The target is a TriTu family immunity protein from Bacillales, or possibly one domain of it. Its site is a face of β-strands and adjoining loops, where acidic side chains surround hydrophobic patches.

Target sequence: MLTLLKEWLSQNEKKLEGLGIKLDDLTYSVEGSPDPSLSVDHVSDSSMGRITVWSSKKIDIEVIDFNTGDTKLYEQKEITDDFPNFDLLLENYVKNMQ

Starting binder, a 70-residue helical minibinder: NKIAKLKQQLASLLASIAFLKAIRRNGGDPTYEEIERLLERAERRLDFVARVLPYLEEKEKEKEKKKKKQ

Every structure and outcome here is computed, with a model's assessment of the interface standing in for an assay. Each design is made from the running best and compared with it.

## Design 1: position 44

Binder Arg44, in the second helix, hydrogen-bonds to target Ser37 and Ser39 and lies against Thr52 and Trp54. What does Arg44→Val do?

Result: Predicted affinity increases, and Val44 is carried forward. The serine bonds go, but valine keeps the Thr52 and Trp54 contacts and a backbone hydrogen bond to target Arg50. A compact, uncharged side chain probably suits this spot beside a target arginine.

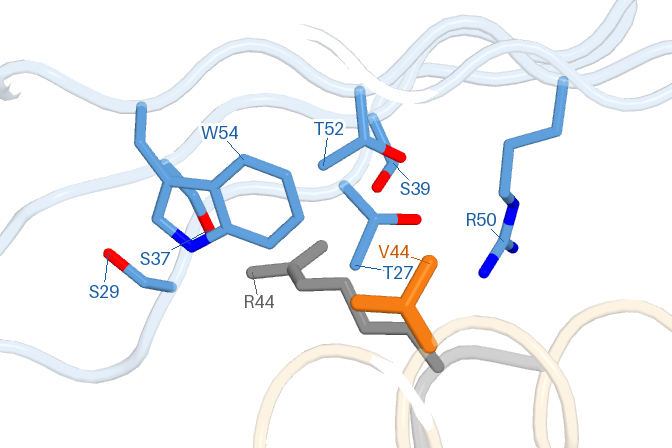
Arg44→Val near target Ser39, Arg50, Thr52 and Trp54, with the old side chain gray, the new one orange and target residues blue. Throughout, dashed lines are the polar contacts of just the one model drawn; the description keeps to bonds found in a majority of the models.

## Design 2: position 55

Binder Tyr55 hydrogen-bonds to target Asp24 and rests against Val43, Met48 and Phe66. How does Tyr55→Arg fare?

Result: The swap is expected to enhance affinity, so it joins the running best. Arginine forms a salt bridge with Asp24 and still touches Phe66. The charge pairing apparently outweighs the lost packing.

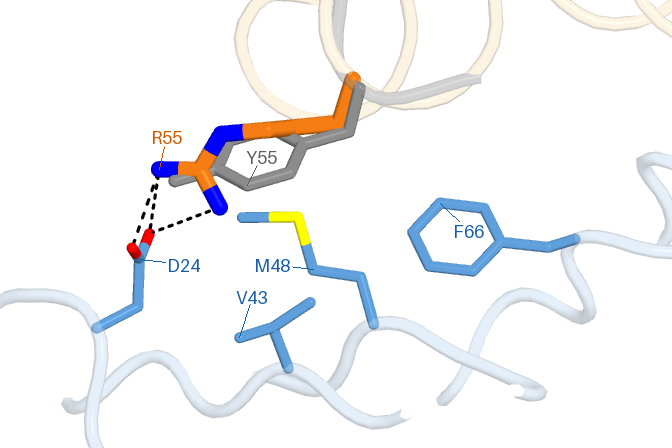
Tyr55→Arg with target Asp24, Val43, Met48 and Phe66.

## Design 3: position 56

Binder Leu56 leans on Phe66 in a target loop. What follows from Leu56→Tyr?

Result: Predicted affinity decreases sharply. Tyrosine keeps Phe66 and hydrogen-bonds to the backbone of target Asn67, but binder Leu6 loses target Ile64. The larger ring may disturb how the helices sit.

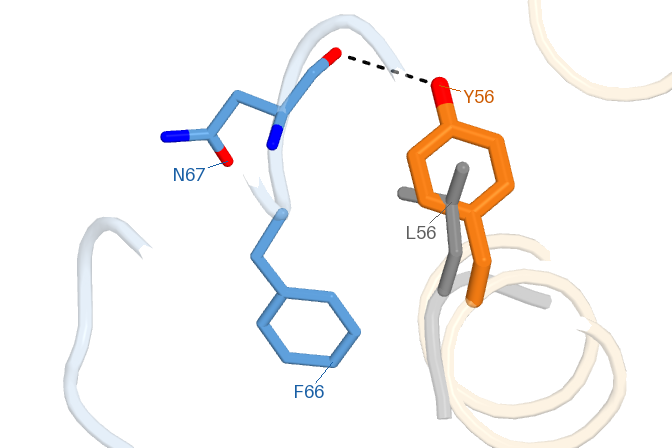
Leu56→Tyr beside target Phe66 and Asn67.

## Design 4: position 41

Binder Arg41 forms a salt bridge with target Asp60 and touches Trp54 and Gln76. What happens with Arg41→Met?

Result: Predicted affinity stays about level, and the running best stands. Methionine retains only Gln76, while binder Arg37 picks up Trp54. The Asp60 bridge seems dispensable.

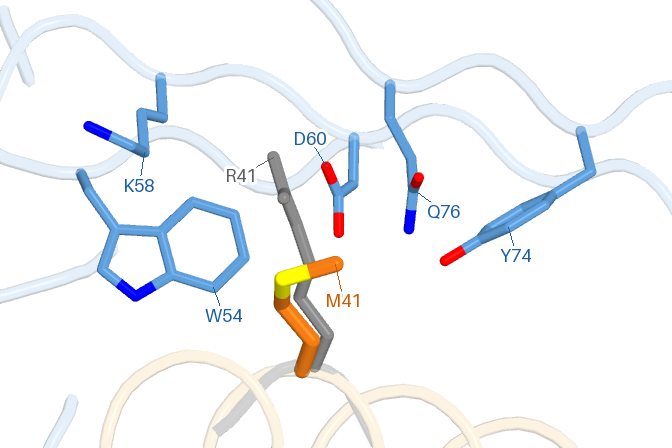
Arg41→Met near target Trp54, Asp60 and Gln76.

## Design 5: positions 41, 44 and 59

Binder Arg41 pairs with target Asp60, binder Val44 meets target Thr52 and Trp54, and binder Lys59 touches target Phe66. What do Arg41→Gln, Val44→Tyr and Lys59→Tyr do together?

Result: They are predicted to destabilize the complex greatly. Gln41 hydrogen-bonds to target Gln76, Tyr44 to target Ser39 and Thr52, and Tyr59 to target Asn67. However, neither position 41 nor 44 now touches Trp54. Bulk at 44 is a plausible cause, though no swap is isolated.

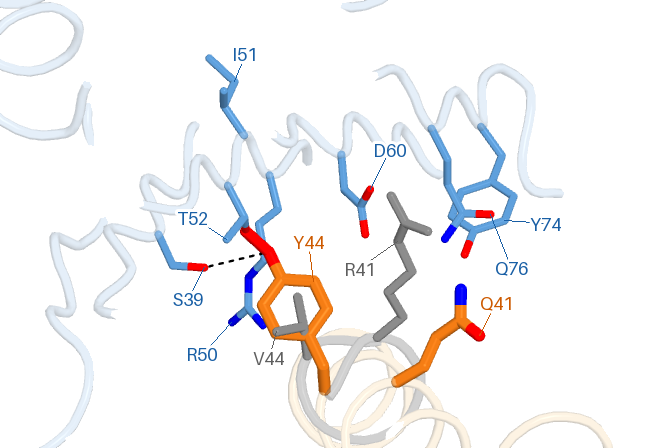
Val44→Tyr and Arg41→Gln with target Ser39, Thr52, Asp60 and Gln76.

## Design 6: position 48

Binder Phe48 sits centrally, among target Met48, Gly49, Arg50, Glu62 and Ile64. What comes of Phe48→His?

Result: The swap is predicted to be tolerated, with no clear gain, and Phe48 stays. Histidine keeps the same neighbours and hydrogen-bonds to the Met48 backbone. Another flat ring can apparently fill this space.

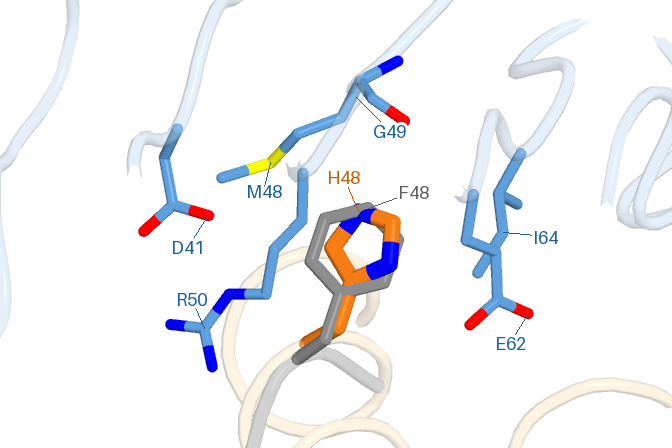
Phe48→His among target Met48, Gly49, Arg50, Glu62 and Ile64.

## Design 7: position 47

Binder Asp47 makes a salt bridge with target Arg50. How does the complex respond to Asp47→Trp?

Result: The swap is expected to reduce affinity severely. Tryptophan lies against target Asp41, Val43, Met48 and Gly49, and the binder shifts. The Arg50 bridge disappears, as does the one from binder Lys5 to target Asp70. Lost charge and added bulk probably both matter.

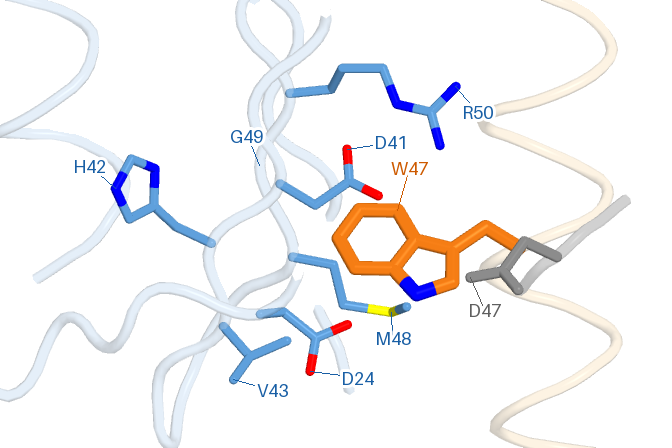
Asp47→Trp near target Asp41, Val43, Met48 and Arg50, with the old binder laid onto the new pose.

## Design 8: positions 5, 47 and 51

Salt bridges join binder Lys5 to target Asp70, binder Asp47 to target Arg50, and binder Arg51 to target Asp25 and Asp41. What is the effect of Lys5→His, Asp47→Ser and Arg51→Tyr?

Result: The combination is predicted to be very damaging. His5 and Ser47 keep their partners through hydrogen bonds, while Tyr51 bonds to target Asp24 and touches Asp41 and Met48. Giving up these charge pairs together may be costly, but each swap's share is unknown.

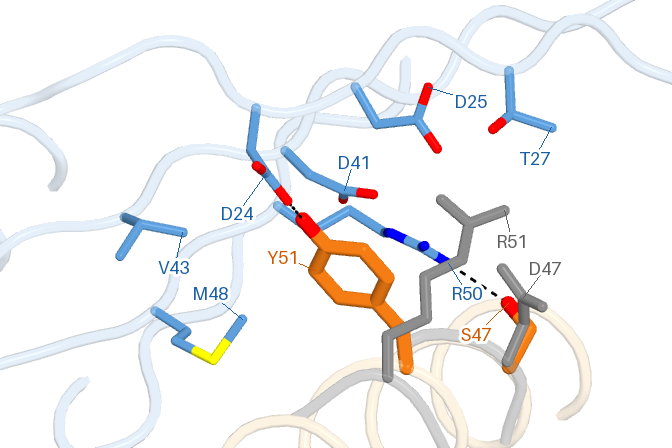
Arg51→Tyr and Asp47→Ser with target Asp24, Asp25, Asp41 and Arg50.

## Design 9: position 2

Binder Lys2, at the start of the first helix, hydrogen-bonds to the backbone of target Asn67. Where does Lys2→Arg lead?

Result: Little change in affinity is predicted, and the swap is not kept. Arginine bonds to the backbone of target Phe66 instead and touches Thr68, seemingly an even exchange.

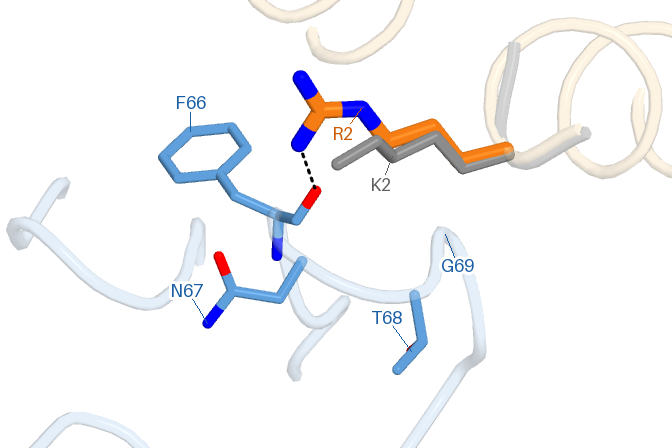
Lys2→Arg beside target Phe66, Asn67 and Thr68.

## Design 10: positions 37, 48 and 51

Binder Arg37 pairs with target Asp35, binder Phe48 lies between target Met48 and Ile64, and binder Arg51 pairs with target Asp25 and Asp41. How do Arg37→Thr, Phe48→Tyr and Arg51→Tyr fare?

Result: Predicted affinity decreases steeply. The binder cannot be placed reliably, so there are no trustworthy contacts to explain why or to separate the swaps.

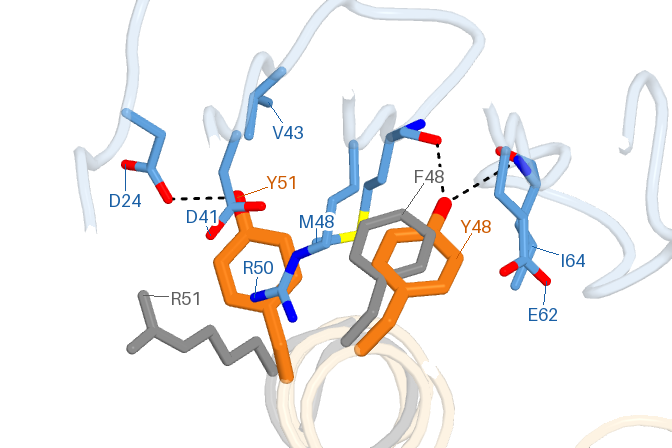
Phe48→Tyr and Arg51→Tyr near target Asp41, Met48, Arg50 and Ile64.

## Design 11: position 55

Binder Arg55 bridges to target Asp24 and touches Phe66. What does Arg55→Trp bring?

Result: This swap is expected to reduce affinity. Tryptophan covers target Val43, Met48 and Phe66, as tyrosine does, but leaves Asp24 unpaired. Both rings trail arginine, which suggests that charge matters more here than hydrophobic area.

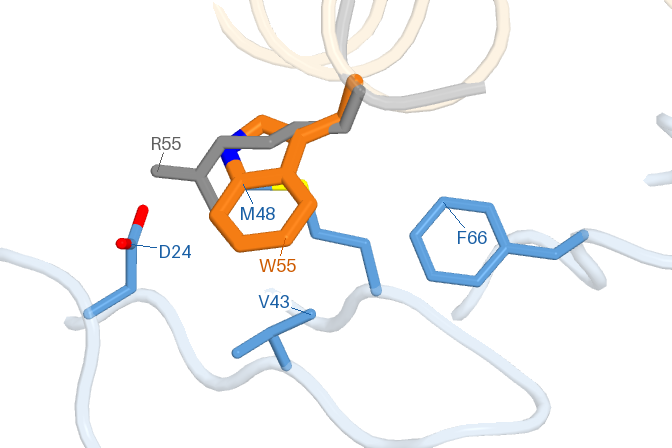
Arg55→Trp with target Asp24, Val43, Met48 and Phe66.

## Design 12: position 37

Binder Arg37 pairs with target Asp35 but also lies against the like-charged Lys58. What about Arg37→Lys?

Result: Predicted affinity is essentially unchanged, and Arg37 remains. Lysine only grazes Lys58 and makes no bridge. Perhaps attraction and repulsion roughly cancel here.

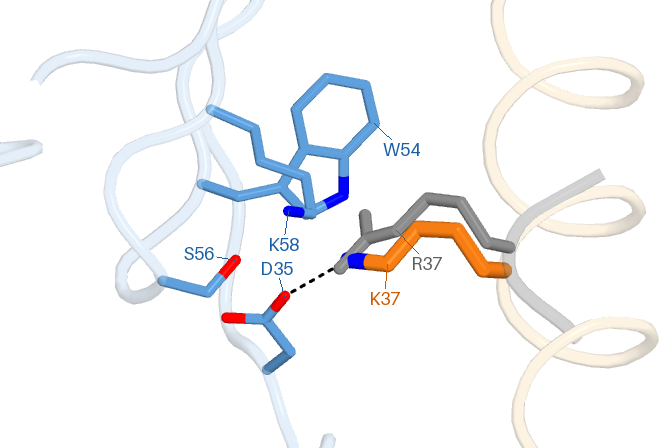
Arg37→Lys near target Asp35 and Lys58.

## Design 13: position 52

Binder Val52 nestles against target Met48 and Ile64. What results from Val52→Tyr?

Result: The swap is predicted to destabilize the complex markedly. Tyrosine reaches target Val43 and hydrogen-bonds to Asp24, keeping Met48 but leaving Ile64. Binder Arg55 also loses target Phe66. The ring is probably too large for valine's place.

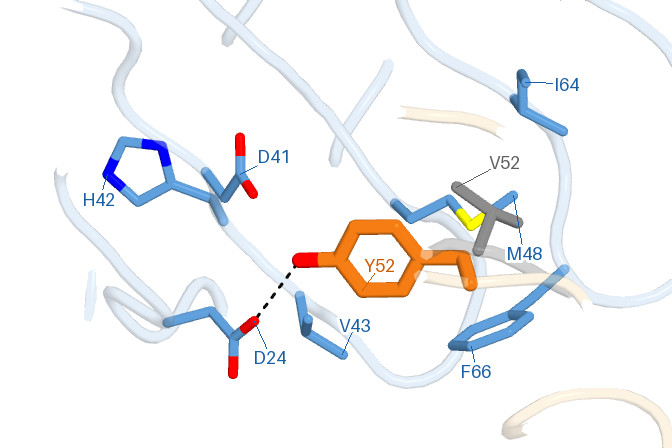
Val52→Tyr among target Asp24, Val43, Met48 and Ile64.

## Design 14: positions 2, 30 and 59

Binder Lys2 bonds to the backbone of target Asn67, binder Pro30 sits in a loop without lasting target contact, and binder Lys59 touches target Phe66. What do Lys2→Pro, Pro30→Leu and Lys59→Arg do?

Result: Together they are predicted to be advantageous, and all three enter the running best. Pro2 rests against target Asn67 and Thr68, Arg59 adds a hydrogen bond to the backbone of target Asp45, and Leu30 makes no lasting contact. Binder Lys5 also settles against target Gly69 and Asp70. A closer fit to these loops may explain the gain, but no single swap can be credited.

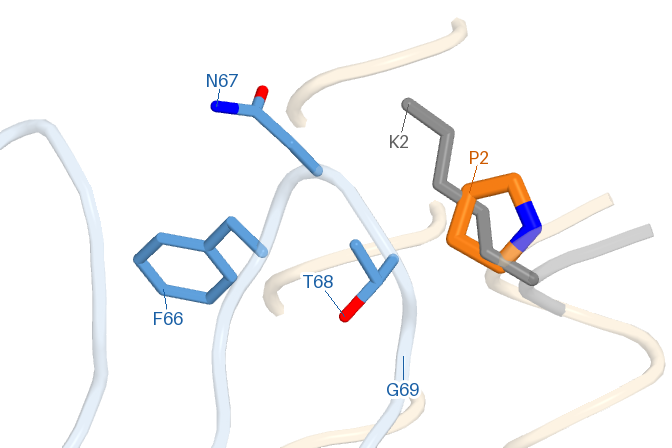
Lys2→Pro beside target Asn67, Thr68 and Gly69.

## Design 15: positions 6, 44 and 48

Binder Leu6 and Phe48 both touch target Ile64, while binder Val44 meets target Arg50, Thr52 and Trp54. What happens with Leu6→Ser, Val44→Pro and Phe48→Asn?

Result: A large loss of affinity is predicted. Ser6 loses steady contact, and Pro44 retains only Trp54. Asn48 hydrogen-bonds to target Glu62 but leaves Met48 and Gly49. Thinner packing and a proline within the helix are both plausible causes.

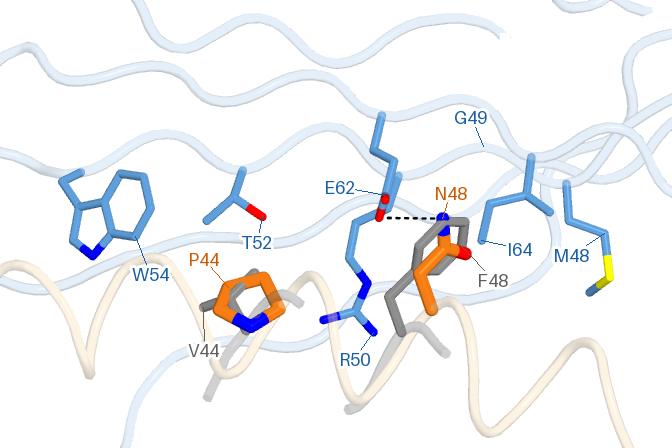
Phe48→Asn and Val44→Pro with target Met48, Arg50, Trp54 and Glu62.

## Design 16: positions 2, 48 and 56

Binder Pro2 touches target Asn67 and Thr68, binder Phe48 fills the centre, and binder Leu56 meets target Phe66. How do Pro2→Lys, Phe48→Ile and Leu56→Phe turn out?

Result: They are expected to reduce affinity greatly, and no dependable binding arrangement emerges. Contacts cannot explain this, although a ring at 56 recalls the Leu56→Tyr outcome.

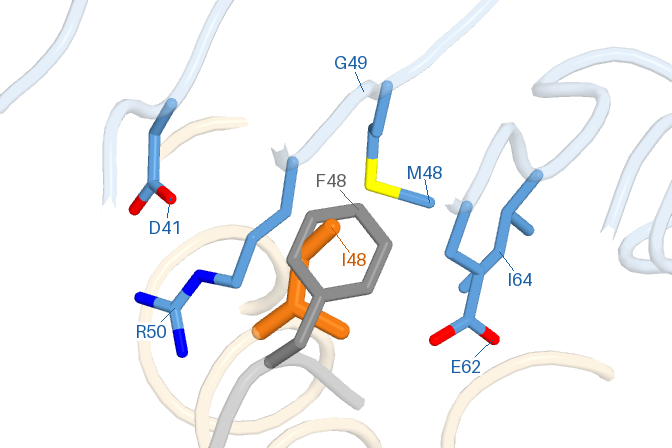
Phe48→Ile among target Met48, Arg50, Glu62 and Ile64.

## Design 17: position 51

Binder Arg51 bridges to target Asp25 and Asp41 and hydrogen-bonds to Thr27, close to the like-charged Arg50. What does Arg51→Ile do?

Result: The swap is predicted to be tolerated without clear benefit, so Arg51 stays. Isoleucine merely brushes target Asp41, Met48 and Arg50. Relief from repulsion may offset the lost bridges.

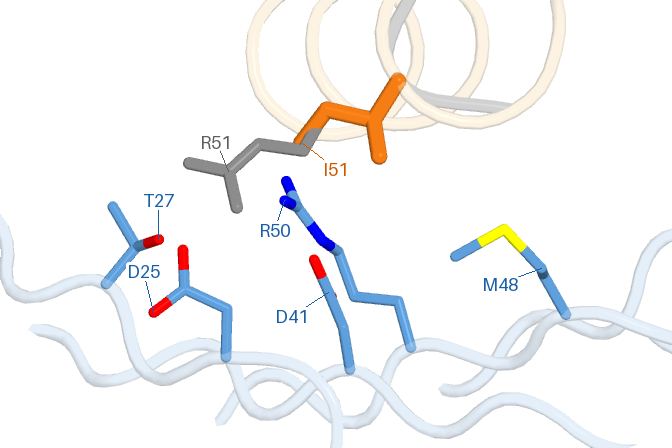
Arg51→Ile near target Asp25, Thr27, Asp41 and Arg50.

## What this target wants

The overall best is design 14, carrying Lys2→Pro, Pro30→Leu, Arg44→Val, Tyr55→Arg and Lys59→Arg. Its interface is modelled with confidence, and its predicted affinity is far above that of the start.

Final sequence: NPIAKLKQQLASLLASIAFLKAIRRNGGDLTYEEIERLLERAEVRLDFVARVLPRLEEREKEKEKKKKKQ

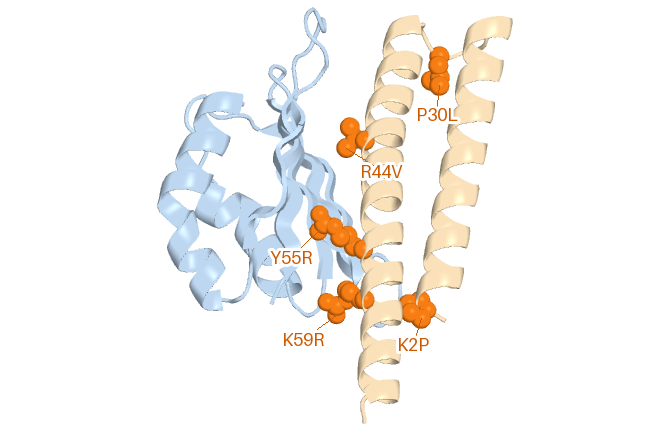
The whole final complex, with the target pale blue, the binder pale orange and side chains that differ from the start as orange spheres.

The predictions favor a second helix that lays modestly sized side chains across the target's hydrophobic patches. That means binder Val44 at target Thr52 and Trp54, binder Val52 at target Met48 and Ile64, and binder Leu56 at target Phe66. Between them, binder position 48 takes a flat ring, phenylalanine or histidine.

Charge appears most useful where binder Arg55 meets target Asp24, and probably where binder Asp47 meets target Arg50. The salt bridges from binder positions 37, 41 and 51 each look dispensable. Binder Pro2, Leu30 and Arg59 are favored as a set.

The predictions argue against large aromatics at binder positions 47, 52, 55 and 56, and against removing several charge pairs or central contacts at once. An added hydrogen bond does not appear to make up for a side chain that fits poorly.